Student: The target is a fluoroacetyl-CoA-specific thioesterase-like domain-containing protein from the Terrabacteria group: MLSAGTTNTEEIMVSDSNTALSMGSGTLRVFATPAMIALMEGTAAQSVEPLLEKGQTTVGTEISIKHVSASPVGAHIRCESTLTEVNDRALTFEVKAYDNAGLIGEGTHHRFIVDAAKFYKKATGKLA

The starting design is a 64-residue minibinder: DINEEVRAFLLDYKGKLYYVTIIYDKNIELYEVFVSRNPYGKPFKARKSKKEPTKEDIKALIDS

Folding the sequences together gives this model.
């Protein structure tokens, strides 16, 4: 049932744990760009995870987005993902994030379906 | 207000995977590239540039 048109929505509140100041990406107590990207990737990943075969997961391969509005501590961030293309194991998403006043970021995200155990084993090989 | 363009991707270089993030701040017309060994970790290399970094620039940064 993995098909184009699959969507998901996730929400987070801006807190001192996810501001540019706390994450070191800036000096202001506003929602950090890396935090917005993490939310976008997570929203897209979770949208398809239950639709995958047993033992599979996805890994992010690229994201390209704009962040165009600052959101202060206390703002609610809503992220929407849409699966726009399925090409074998390659997945393309549109991702959009909003705060209380409107759109704060949007772009394209790519993920790839992998065998979870095999991918993790390759990653742990870096510790040798 | 914030006005950033961000591209992040995996780079396979000398048999290792690196997480590369390129941020362009349109307000000051400045690129910053960050290189990390994991998507949530602190970068071990970063560099600012007025020109968009190429993959060769990023490889050179890793080697520096």

Where do they meet?

Tutor: The binder's first strand pairs with a target strand, with binder Glu4, Val6 and Ala8 making backbone hydrogen bonds to His67, Ile65 and Ile63. Binder Asp1 and Ile2 lie against the target loop holding Ser69 and Ala70, and a target helix carrying Thr33 and Ile37 flanks the site. All structures and outcomes here are computed predictions, not measurements.

Student: What happens with glutamate in place of Asp1 and phenylalanine in place of Val6?

Tutor: Predicted affinity falls sharply, leaving no reliable pose. Asp1 had touched target Ser69 and hydrogen-bonded to Ala70's backbone, while Val6 had rested on Ile37 and Ile65. The ring may be too bulky, but either substitution could be responsible.

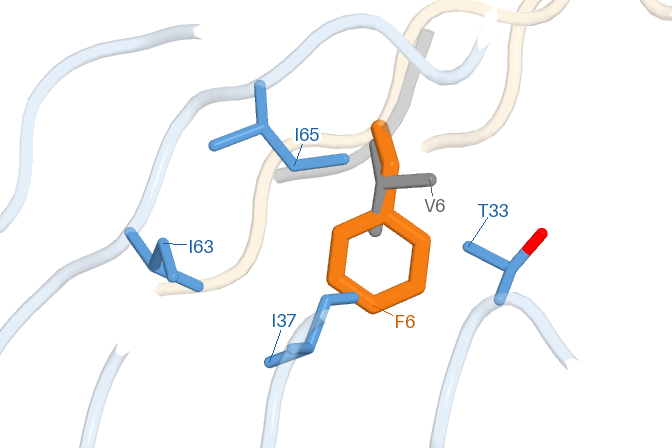
Phenylalanine in place of Val6 near target Thr33, Ile37, Ile63 and Ile65, with the old side chain gray, the new orange and the target blue. Dashes in these pictures mark polar contacts in a single prediction; the discussion ignores those that don't recur across predictions.

Student: And valine in place of Pro39?

Tutor: Computed binding goes up, making this the baseline. The loop proline had no stable contact, whereas valine meets target Ile37, Ala38 and Glu41, probably burying nonpolar helix surface. Binder Lys16, Leu17 and Tyr19 also gain contacts with Lys126, Phe119 and Glu41, respectively.

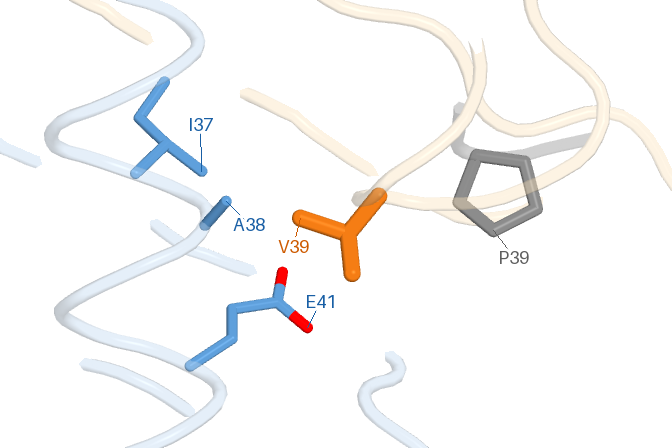
Valine in place of Pro39, with target Ile37, Ala38 and Glu41.

Student: Isoleucine in place of Phe34?

Tutor: That design is predicted to bind worse. The ring on the binder's third strand touched target Ser25, but isoleucine finds no lasting partner, perhaps because of its shape. The recent Lys16, Leu17 and Tyr19 contacts disappear too.

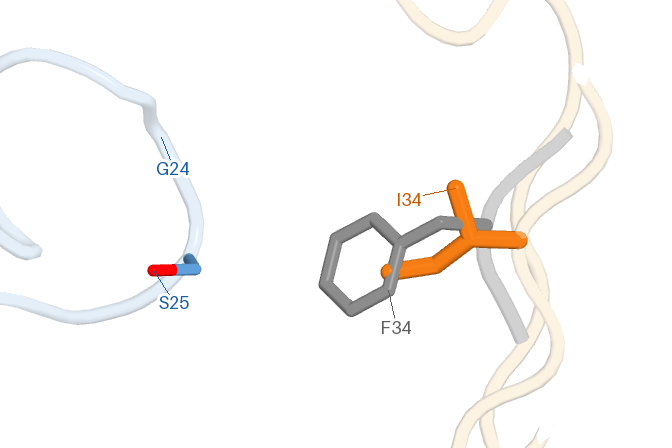
Isoleucine in place of Phe34, with target Gly24 and Ser25.

Student: How about methionine in place of Asp1 with asparagine in place of Glu4?

Tutor: Predicted affinity falls. Asparagine preserves the hydrogen bonds to target Thr33 and His67, while methionine gives up aspartate's bonds to Ser69 and Ala70. That points toward position 1, though the trial cannot separate the two.

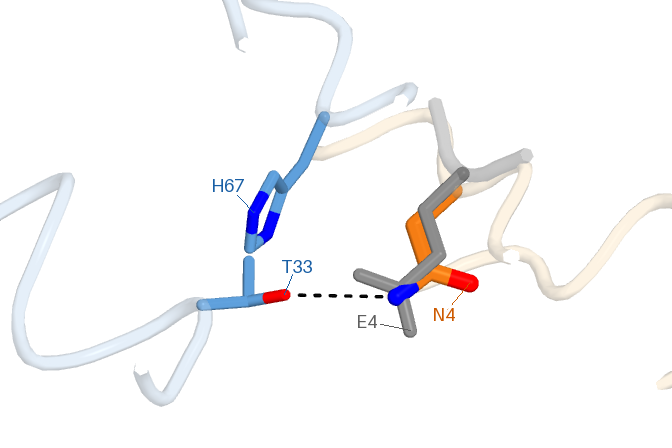
Asparagine in place of Glu4, with target Thr33 and His67.

Student: What does valine in place of Ile23 do?

Tutor: Computed binding goes down. Isoleucine reaches target Thr33 from the second strand, and valine, one carbon smaller, apparently falls short. Binder Ile2, Lys16 and Leu17 each lose a contact as well.

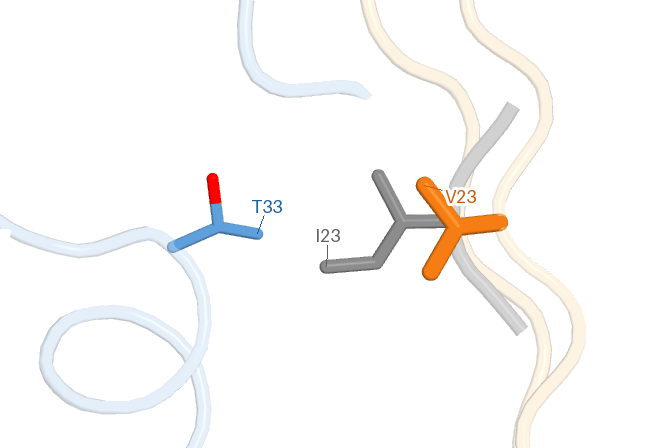
Valine in place of Ile23, with target Thr33.

Student: Aspartate in place of Glu5, together with arginine in place of Ala8?

Tutor: The design is predicted to bind far worse, with no dependable placement. Glu5 only grazed target Ile65 and Lys66, but Ala8 paired with Ile63's backbone. A long, charged side chain might disrupt that pairing, although arginine is not tested alone.

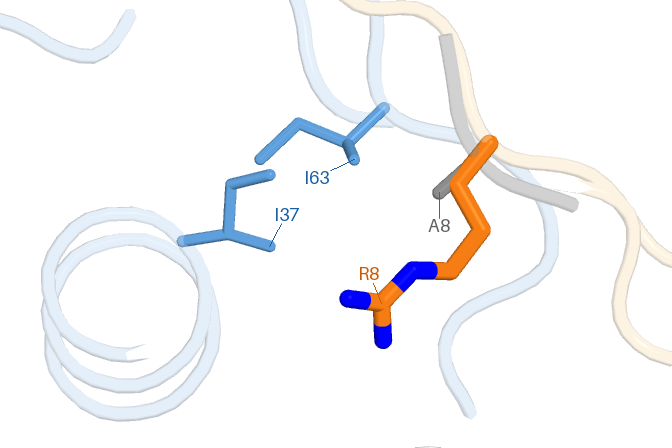
Arginine in place of Ala8, with target Ile37 and Ile63.

Student: And valine in place of Leu10?

Tutor: Predicted affinity falls steeply, and the pose becomes uncertain. Leucine, on the first strand, lay against target Thr61 and hydrogen-bonded to it through the backbone. Valine is shorter and branches nearer the backbone, which may fit poorly here.

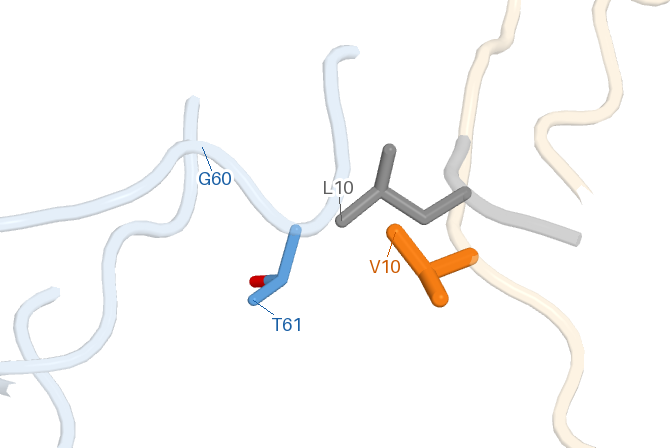
Valine in place of Leu10, with target Gly60 and Thr61.

Student: What about valine in place of Asp1?

Tutor: Computed binding goes down a long way, again without a trustworthy pose. Valine's side chain cannot make aspartate's hydrogen bonds to target Ser69 and Ala70, which suggests they help anchor the binder's tip.

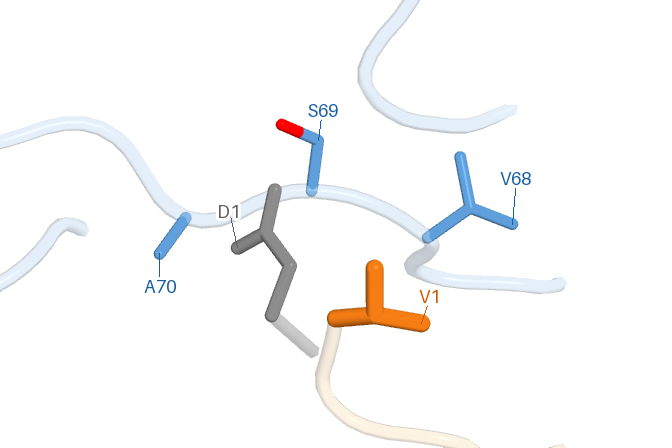
Valine in place of Asp1, with target Val68, Ser69 and Ala70.

Student: Alanine in place of Val6?

Tutor: Predicted affinity rises, and alanine joins Val39 in the baseline. It gives up target Ile37 but keeps both the packing and the backbone bond with Ile65, while binder Ile23 gains Pro34. A smaller side chain may let the binder settle closer to the helix.

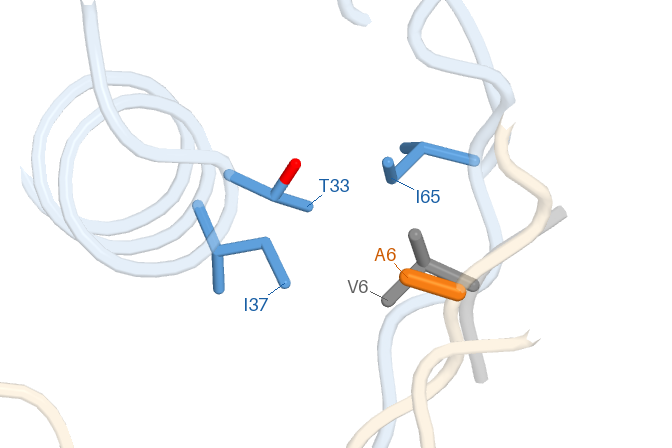
Alanine in place of Val6, with target Thr33, Ile37 and Ile65.

Student: Then valine in place of Ala6, with phenylalanine in place of Arg7?

Tutor: This combination is predicted to bind worse. Valine regains target Ile37, but binder Ile23 loses Pro34. Phenylalanine touches target Glu62 and Ser64 without arginine's salt bridge to Glu62. Restoring valine could explain the decline, so the ring's effect is unclear.

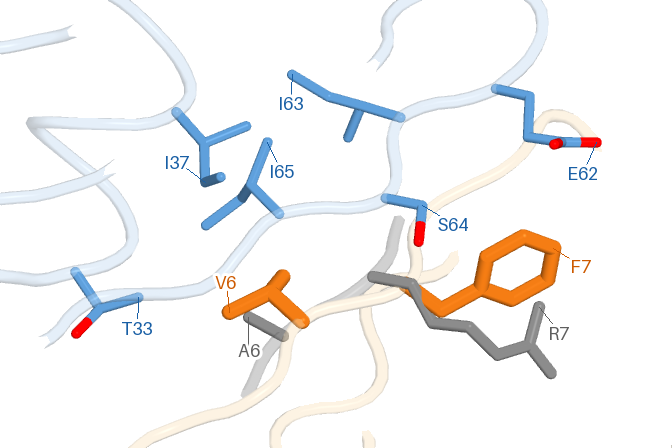
Valine in place of Ala6 and phenylalanine in place of Arg7, with target Thr33, Ile37 and Glu62 through Ile65.

Student: Tyrosine in place of Glu4 and aspartate in place of Glu5?

Tutor: Computed binding holds about level, so the baseline stands. Tyrosine loses the hydrogen bond to target Thr33 but leans on His67, keeping the backbone pairing. Aspartate, like glutamate, merely brushes Ile65 and Lys66. Its acceptance here makes Arg8 the likelier cause of the earlier collapse.

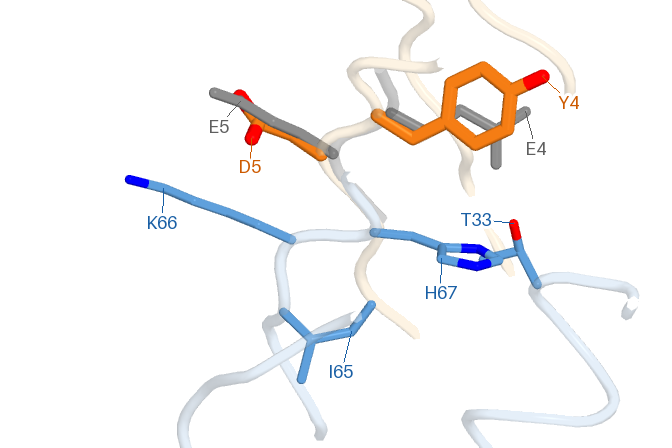
Tyrosine in place of Glu4 and aspartate in place of Glu5, with target Thr33, Ile65, Lys66 and His67.

Student: What comes of serine in place of Asp1?

Tutor: Predicted affinity falls. The binder's tip leaves target Ser69 and Ala70, and serine's backbone bonds to Thr33 and His67 instead. Binder Asn3 now pairs with His67, while Ile2 loses that contact. Polarity alone seems insufficient to hold the original arrangement.

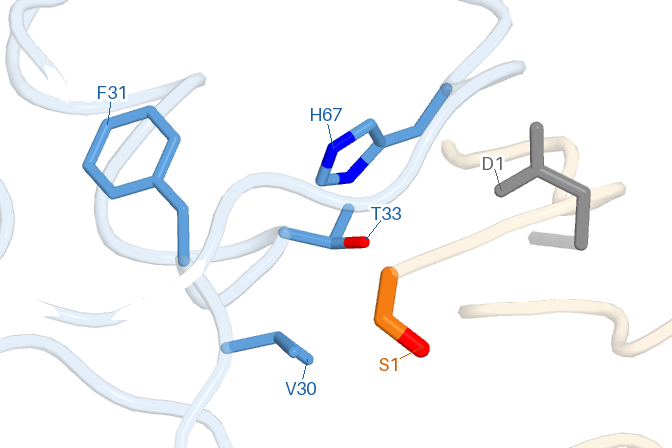
Serine in place of Asp1, with the old binder overlaid on the new pose, near target Val30, Phe31, Thr33 and His67.

Student: And histidine in place of Tyr13 with leucine in place of Phe34?

Tutor: The design is predicted to bind better, and both substitutions enter the baseline. Neither residue at position 13, on the first strand, holds a target contact. Leucine trades the ring's contact with target Ser25 for Pro34, a plausible nonpolar match that isoleucine never made. Yet binder Phe9, Leu10 and Ile23 lose contacts, and neither substitution can take sole credit.

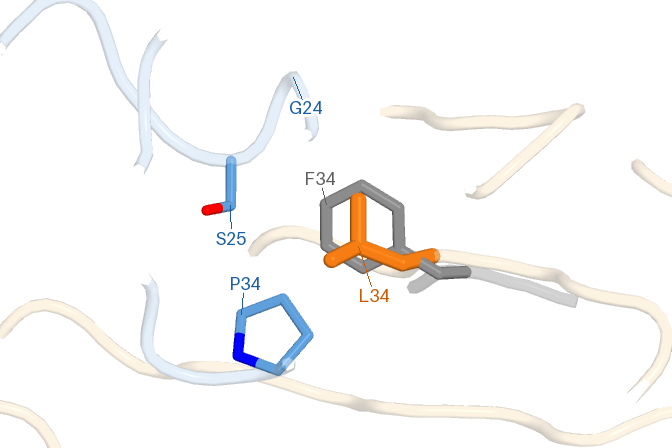
Leucine in place of Phe34, with target Gly24, Ser25 and Pro34.

Student: Arginine in place of Glu5, plus methionine in place of Leu10?

Tutor: Predicted affinity is essentially unchanged, and the baseline stays. Arginine rests against target Lys66, which glutamate only skimmed. Methionine, much like leucine in this baseline, lightly touches Gly60 and Thr61. Its length may suit the position better than valine's did.

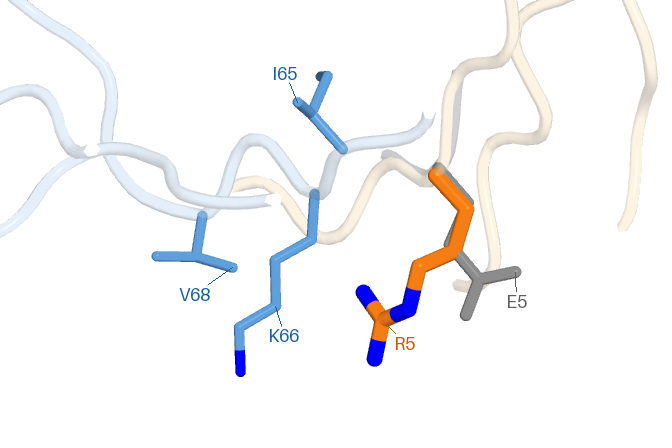
Arginine in place of Glu5, with target Ile65, Lys66 and Val68.

Student: What about threonine in place of Arg7?

Tutor: Computed binding stays about the same, so arginine remains. It touches target Ser64 but has no salt bridge to Glu62 in this baseline. Threonine makes only glancing contact with Glu62, Ile63 and Ser64, suggesting this side chain contributes little.

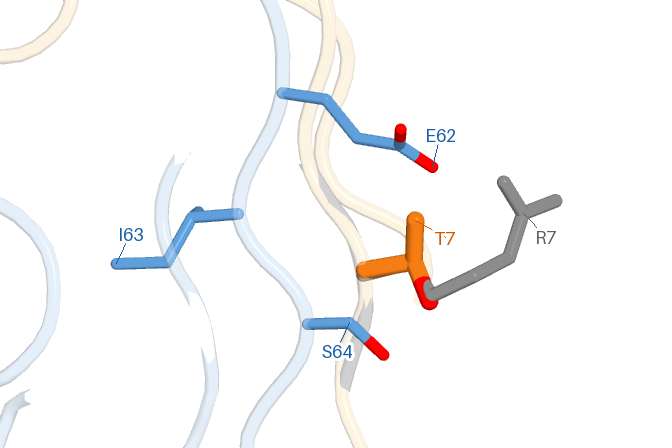
Threonine in place of Arg7, with target Glu62, Ile63 and Ser64.

Student: And alanine in place of both Glu4 and Thr21?

Tutor: Predicted affinity falls. Ala4 keeps the backbone pairing with target His67 but loses the Thr33 hydrogen bond, without tyrosine's added packing. Ala21, on the second strand, loses threonine's faint contact with Ile37. Either loss could matter.

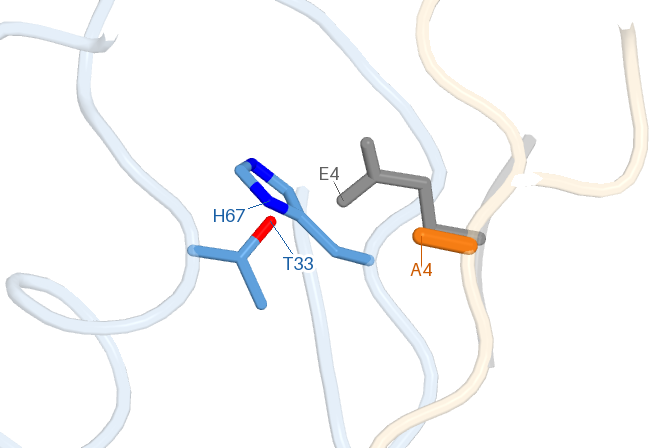
Alanine in place of Glu4, with target Thr33 and His67.

Student: Which design comes out best overall?

Tutor: The one carrying Ala6, His13, Leu34 and Val39, which has a confidently modelled interface and is predicted to bind far better than the start: DINEEARAFLLDHKGKLYYVTIIYDKNIELYEVLVSRNVYGKPFKARKSKKEPTKEDIKALIDS

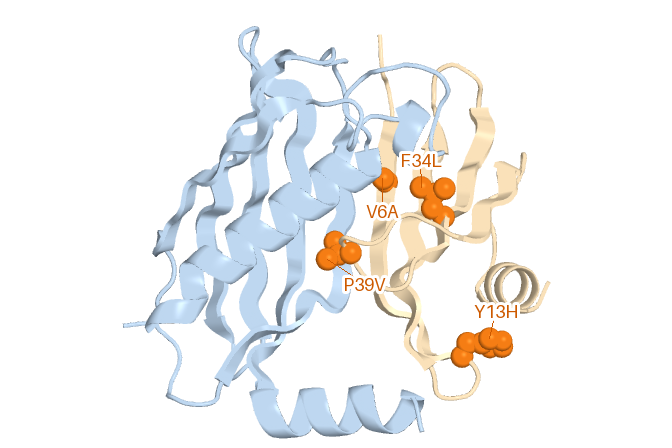
The final complex, with the target pale blue, the binder pale orange and side chains that differ from the start as orange spheres.

Student: So what does this target want from a binder?

Tutor: The predictions favor a strand whose positions 4, 6 and 8 pair with target His67, Ile65 and Ile63, anchored by Asp1 at Ser69 and Ala70. They prefer alanine at 6, probably a small residue at 8, and at 4 a side chain that engages Thr33 or His67. Positions 5 and 7 appear more forgiving.

Against the target helix, they favor nonpolar side chains: Val39 on Ile37 and Ala38, Ile23 on Thr33 and, less certainly, Leu34 on Pro34. Polar support in the final model includes binder Tyr19 bonding to Glu41 and Asp12 forming a salt bridge with Lys126. They argue against replacing Asp1, adding bulk at 6 or probably 8, and placing valine at 10 or 23 or isoleucine at 34.